# Design review of a minibinder against a RelE/StbE family toxin

The target was an addiction module toxin of the RelE/StbE family, from Cyanophyceae. Its binding site comprised a strand near the N-terminus and the two helices that follow it.

Target sequence: MSYQIEISKSASKQIKKLPVDIQERLESKIQQLALEPRPDGVGKLRNGENRYRIRVGDYRILYHIYDDVLVVTVVRVGHRREVYKDD

Starting binder, 71 residues: MMRIIAMTQRRFDRLPESIRDQLRANGAVVPRLFAIIDDDDNGYATWRFSLVDDGGEVTPLPVTWRVPANQ

Here is the predicted structure of the unmutated complex.
Amino acid sequence: MSYQIEISKSASKQIKKLPVDIQERLESKIQQLALEPRPDGVGKLRNGENRYRIRVGDYRILYHIYDDVLVVTVVRVGHRREVYKDD
Amino acid sequence: MMRIIAMTQRRFDRLPESIRDQLRANGAVVPRLFAIIDDDDNGYATWRFSLVDDGGEVTPLPVTWRVPANQ
């Protein structure tokens, strides 16, 4: 059983402006979410609104998990110092 | 918008034969095959492919297919 991954236009743009080696690492980690949306090391953010974060080096991937429809939605990707600024 | 989906045999069979042949030549095996589908603002979708093994290791394949969106 696998989840479908949806990556927002905003998150896609954030990925595409990064160095190619970082893009590949982020995309690889995001693909793994299709098989396991709660991998080891995942953090659930405190606001309790279905917000999860995974780490890839100095970068963070913020996403939602919808278990009822088997969808993961990646909403933000960015450097750890910048990914939370648009709150 | 980008989507990542696991390929089923039905989805694989709907690909053009040339794309299927390239995938096979690069070791593609359903159900390990995933498609990465990236819709651009020009009305096209670019499909890229990867293999994901049982341990979650991802191997990108050198196969790209650009198709009009809403196909």

All structures and binding effects here were computed, and would need experiments to confirm them. Each mutant was compared with the parent sequence, meaning the best design up to that point. Every mutation was in the binder, and target residues are marked as such.

1. D38→W and D41→Q replaced aspartates that formed salt bridges with target K16 and K9, respectively. According to the prediction, the pair made the binder worse at holding the target. W38 lay against target S12 and K16, while Q41 found no lasting partner. The new packing probably could not repay the loss of charge pairing.

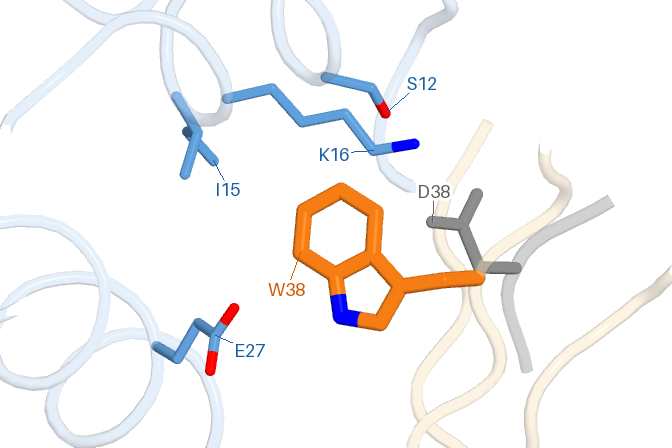
D38→W near target S12, I15, K16 and E27, with the old side chain gray, the new one orange and target residues blue. The close-ups each come from a single predicted structure, whose polar contacts are dashed; the discussion ignores those that don't recur across predictions.

2. M2→F and R3→F changed the first strand, where M2 shared a backbone hydrogen bond with target I7 and packed against it, and R3 grazed target Q4, I5 and E6. In a word, predicted binding was worse. The mutant could not be placed reliably, perhaps because the rings crowded the paired strands.

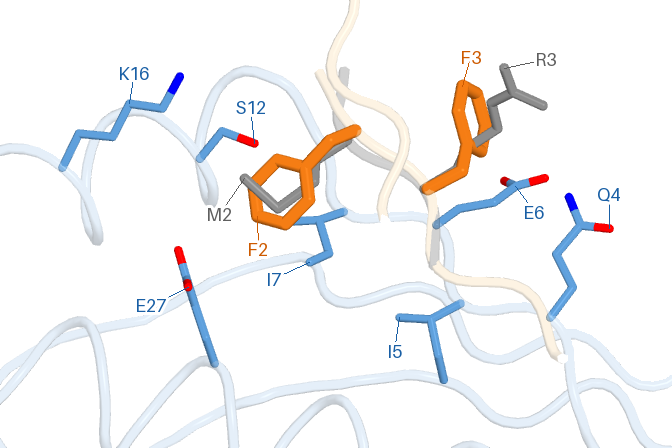
M2→F and R3→F with target Q4, I5, E6 and I7.

3. Q9→R changed a residue with no stable target contact, and V58→F one that rested on target S28 and Q31. Introducing them greatly increased predicted affinity, and this mutant became the parent sequence. F58 covered target Q31, Q32 and L35, while R9 made no steady contact, so the ring was the likelier cause. Burying more of the helix apparently outweighed the loss of binder F34 and V52 packing against target L35, and of the backbone hydrogen bond from binder G56 to target Q32.

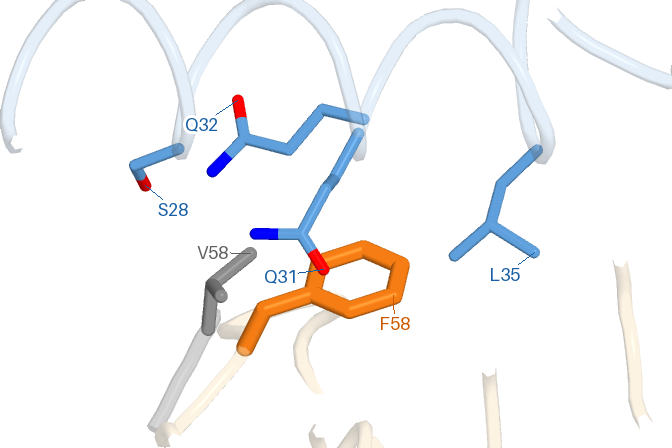
V58→F with target S28, Q31, Q32 and L35.

4. M1→R and I36→Q replaced side chains that packed against target E6 and Q31, respectively. For this binder, the pair was predicted to hinder binding. R1 only brushed target I7, K9 and S12, and Q36 hardly reached target Q31. Binder F34 regained target L35, but binder R48 lost its salt bridge to target E27, and the losses probably dominated.

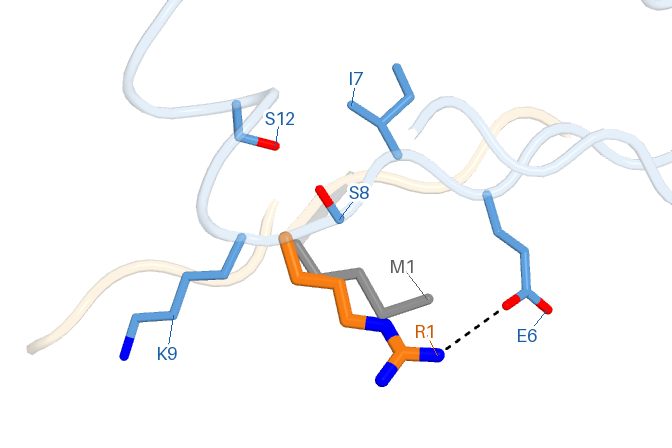
M1→R with target E6, I7, K9 and S12.

5. The binder was altered by I36→S, at a contact with target Q31, and G56→W, at a glycine skimming target Q32 and L35. Its modelled grip was greatly loosened. No dependable pose emerged. Serine may have left a gap, or tryptophan may not have fitted where glycine did.

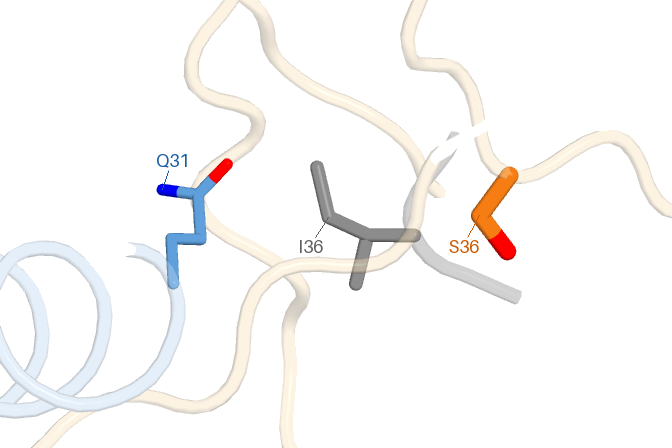
I36→S beside target Q31, with the mutant laid onto the parent's pose.

6. A6→T changed a residue in faint contact with target S2, and F58→S removed the ring lying across target Q31, Q32 and L35. The prediction made this mutant far worse at holding the target. T6 hydrogen-bonded to target S2 and S58 to target Q31, and binder F34 picked up target A34 and L35. These contacts seemed a poor substitute for the ring's broad surface.

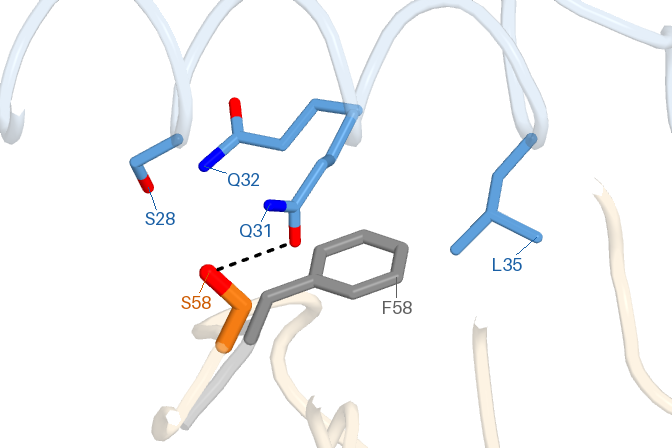
F58→S with target S28, Q31, Q32 and L35.

7. I36→L and F58→V changed residues that both touched target Q31, with F58 also reaching target Q32 and L35. In short, predicted binding was far worse. L36 shifted to target E27, and V58 met only target S28 and Q31. Binder M2, I4 and F34 gained packing, but presumably too little to offset the smaller side chain at 58.

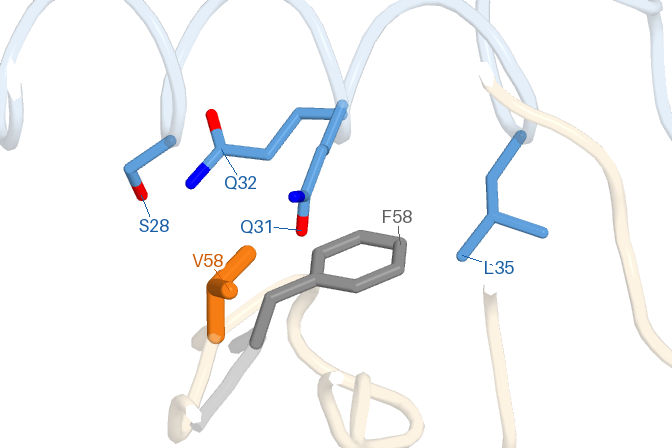
F58→V with target S28, Q31, Q32 and L35.

8. M2→L and I4→H changed the residues whose backbones paired with target I7 and I5; I4 also packed against target I5 and Q31. Introducing them sharply decreased computed affinity. Both positions kept their contacts, but binder I36 lost its packing with target Q31, and binder R48 its salt bridge with target E27. The more polar histidine may have unsettled its neighbours.

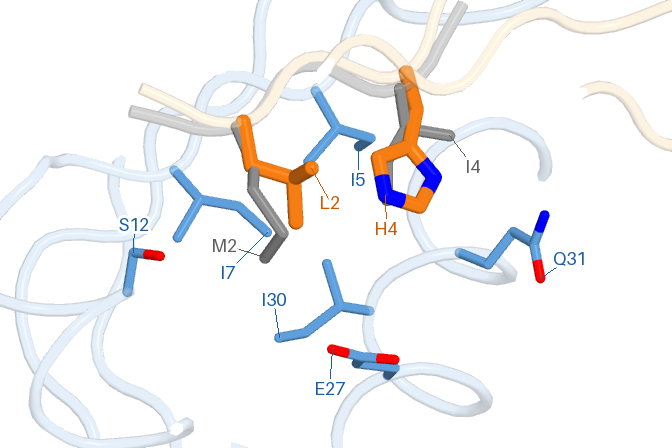
I4→H and M2→L with target I5, I7, E27 and Q31.

9. R3→K changed a residue lightly touching target Q4, I5 and E6, and S50→T one that hydrogen-bonded to target Q31. The pair was predicted to be roughly binding-neutral and was not kept. K3 made the same light contacts, and T50 retained the hydrogen bond while adding packing. Both swaps likely preserved the chemistry that mattered.

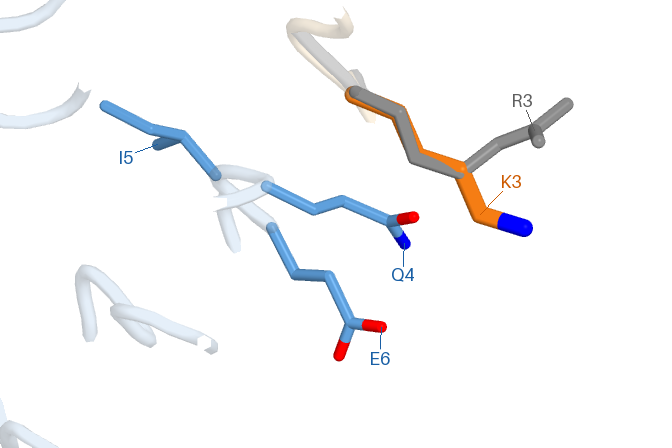
R3→K with target Q4, I5 and E6.

10. The binder was altered by P31→S, at a loop residue with no steady target contact, and I36→T, where isoleucine leaned on target Q31. Its predicted grip was tightened, and this mutant became the parent sequence. Binder S31 stayed off the interface, T36 only grazed target E27 and Q31, and binder M2 gained packing against target S12. These contacts did not clearly explain the gain. A freer loop may have helped, and threonine kept the β-branching that suits a strand.

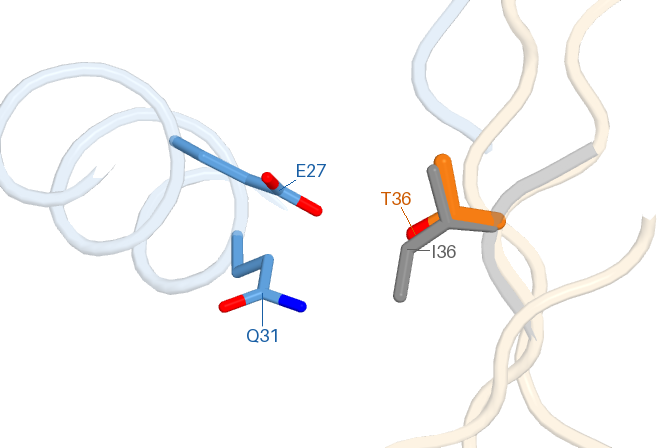
I36→T with target E27 and Q31.

11. F34→N replaced a ring touching target S2 and L35, and F58→L the ring over target Q31, Q32 and L35. According to the prediction, the binder became much worse at holding the target. Its placement was uncertain, plausibly because target L35 had lost both aromatic partners.

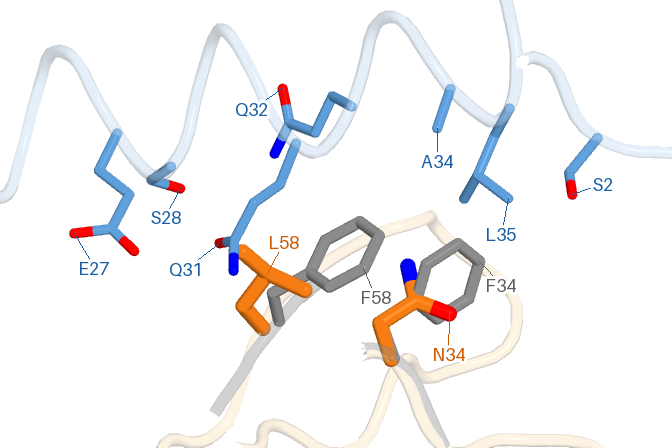
F58→L and F34→N with target S2, Q31, Q32 and L35, with the mutant laid onto the parent's pose.

12. I4→F enlarged a side chain packed against target I5 and Q31, while F58→V shrank the one spanning target Q31, Q32 and L35. Put briefly, the computed result was far worse. No trustworthy pose was found. Valine had already fared poorly at 58, so any crowding by F4 could not be judged separately.

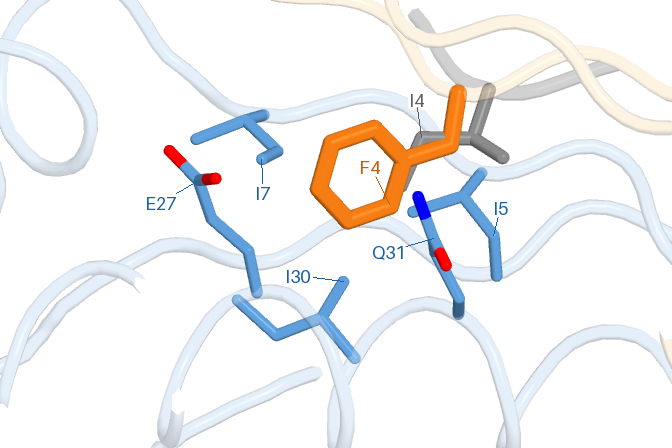
I4→F with target I5, I7, I30 and Q31.

13. M1→S replaced a residue resting on target E6, and S50→E a hydrogen-bond partner of target Q31. Introducing them greatly decreased predicted affinity. S1 lay against target K9, and E50 still bonded to target Q31, so the contacts explained little. A longer, charged side chain at 50 may have been costly to bury.

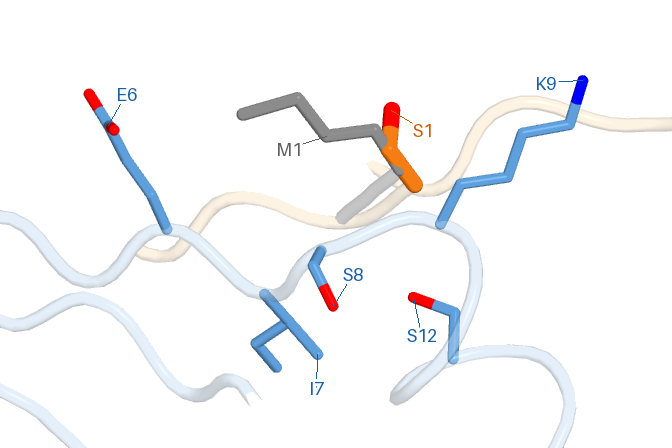
M1→S with target E6, I7, K9 and S12.

14. M2→E changed a residue packed against target I7 and S12, and R48→D reversed the charge paired with target E27. For this binder, the combination was predicted to hinder binding severely. The complex could not be modelled with confidence. Repulsion from target E27 and a charge beside the nonpolar target I7 were both plausible causes.

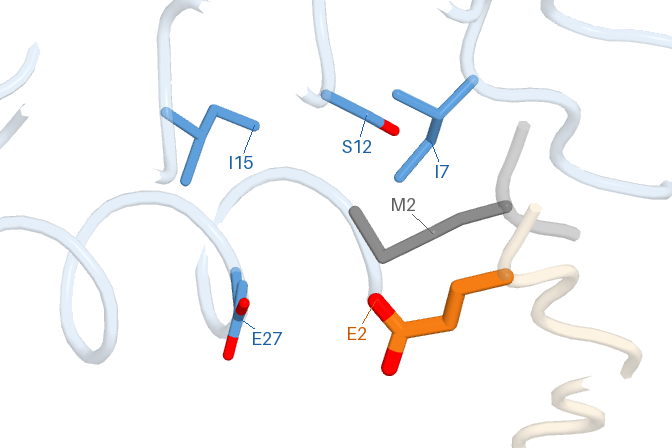
M2→E with target I7, S12, I15 and E27.

15. The binder was altered by R9→Q and Q22→E, at helix positions without lasting target contacts. Its modelled grip stayed about as it was, and the parent sequence was retained. Neither new residue engaged the target. The apparent ease of restoring Q9 supported F58 as the source of mutant 3's gain.

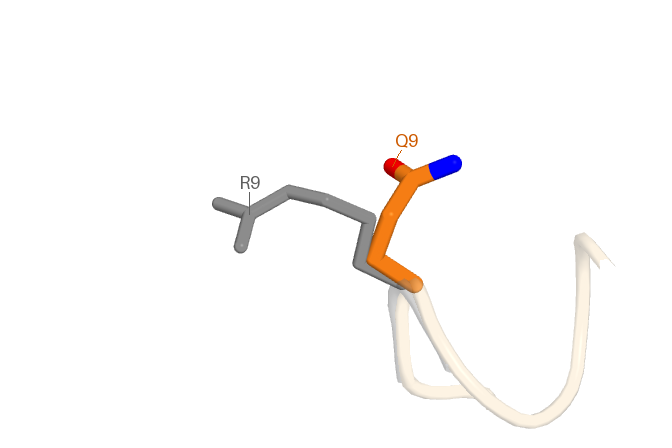
R9→Q, with no target residue near enough to be drawn.

16. M1→Q replaced the methionine against target E6, and V52→W a valine just reaching target L35. The prediction left this mutant worse at holding the target. W52 packed against target L35 and binder F34 gained target A34, but Q1 merely brushed target I7, K9 and S12. Losing methionine may have outweighed the added packing, consistent with the earlier mutants at position 1.

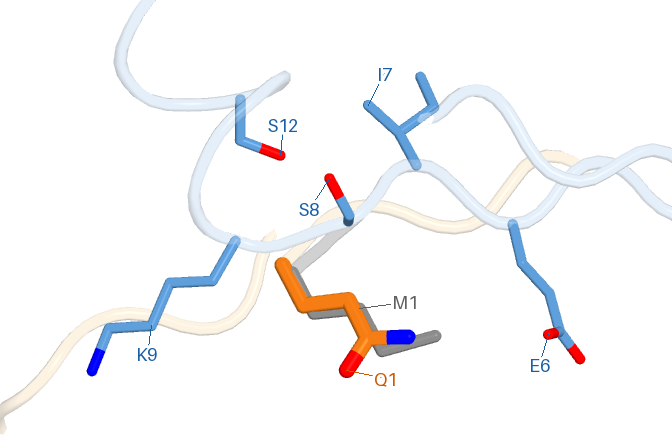
M1→Q with target E6, I7, K9 and S12.

17. A6→I enlarged a residue skimming target S2, and F58→N replaced the ring on target Q31, Q32 and L35. Summed up, predicted binding was much worse. The mutant had no reliable pose. A small polar residue at 58 probably could not cover the helix, as with serine before.

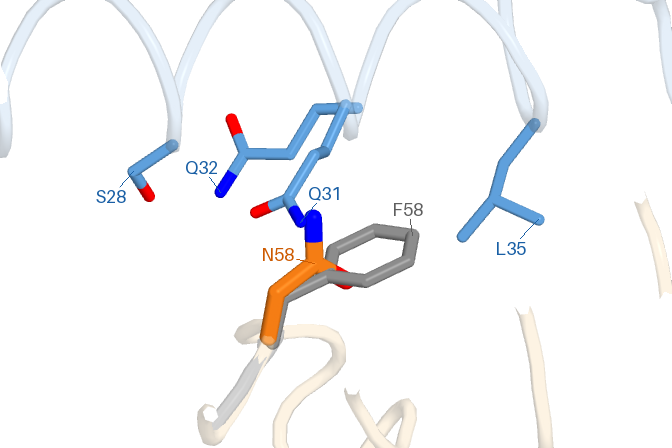
F58→N with target S28, Q31, Q32 and L35, with the mutant laid onto the parent's pose.

18. R48→K shortened the salt-bridge partner of target E27, and F58→Y added a hydroxyl to the ring on target Q31, Q32 and L35. Introducing them steeply decreased computed affinity. K48 held no steady contact. Y58 hydrogen-bonded to the backbone of target Q31 and packed against target Q31 and L35, but no longer Q32. Binder M2 also lost target S12, and binder S50 its bond to target Q31. Either lysine's shorter reach or a repositioned ring could have been responsible.

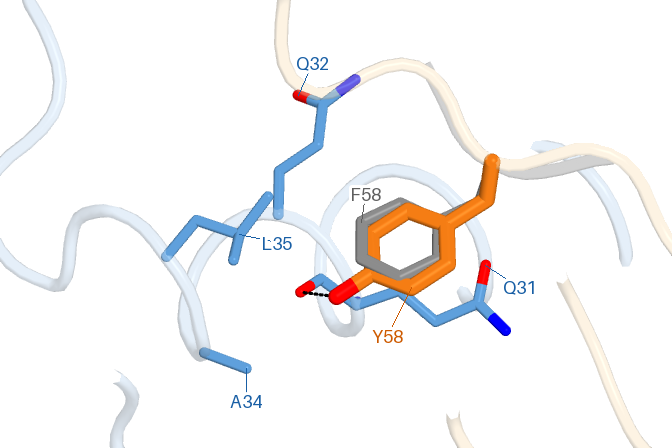
F58→Y with target Q31, Q32, A34 and L35.

The best design overall was mutant 10, carrying Q9→R, P31→S, I36→T and V58→F. It was predicted to bind far better than the starting binder, with a confidently modelled interface.

Final sequence: MMRIIAMTRRRFDRLPESIRDQLRANGAVVSRLFATIDDDDNGYATWRFSLVDDGGEFTPLPVTWRVPANQ

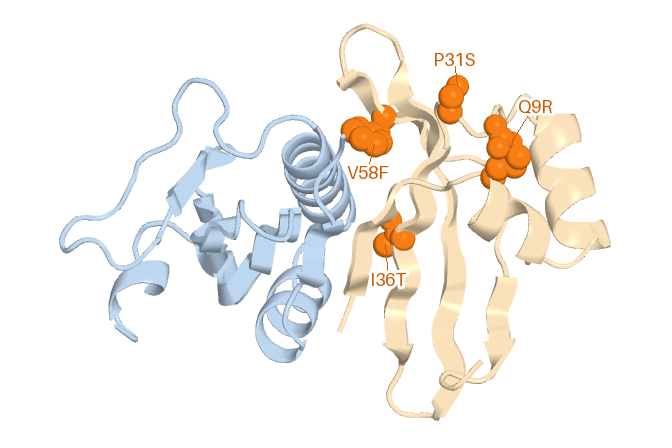
The final complex, with the target pale blue, the binder pale orange and side chains that differ from the start as orange spheres.

The predictions favored a binder that paired its first strand with the backbone of target I5 and I7, using nonpolar, nonaromatic side chains: binder M1, M2, I4 and I5. On the target helix, they favored phenylalanine at binder position 58 across target Q31, Q32 and L35, supported by binder F34. Around this core they preferred serine or threonine at 50 to bond with target Q31, arginine at 48 for target E27, aspartate at 38 for target K16, and a β-branched residue at 36.

The clearest change to avoid was replacing F58, since every mutant that did so was predicted to be far worse. The predictions also argued against removing the salt bridges, putting rings at positions 2 to 4, acids at 2 or 50, or polar residues at 1. Because the mutations came in pairs, each single-position preference remained an inference.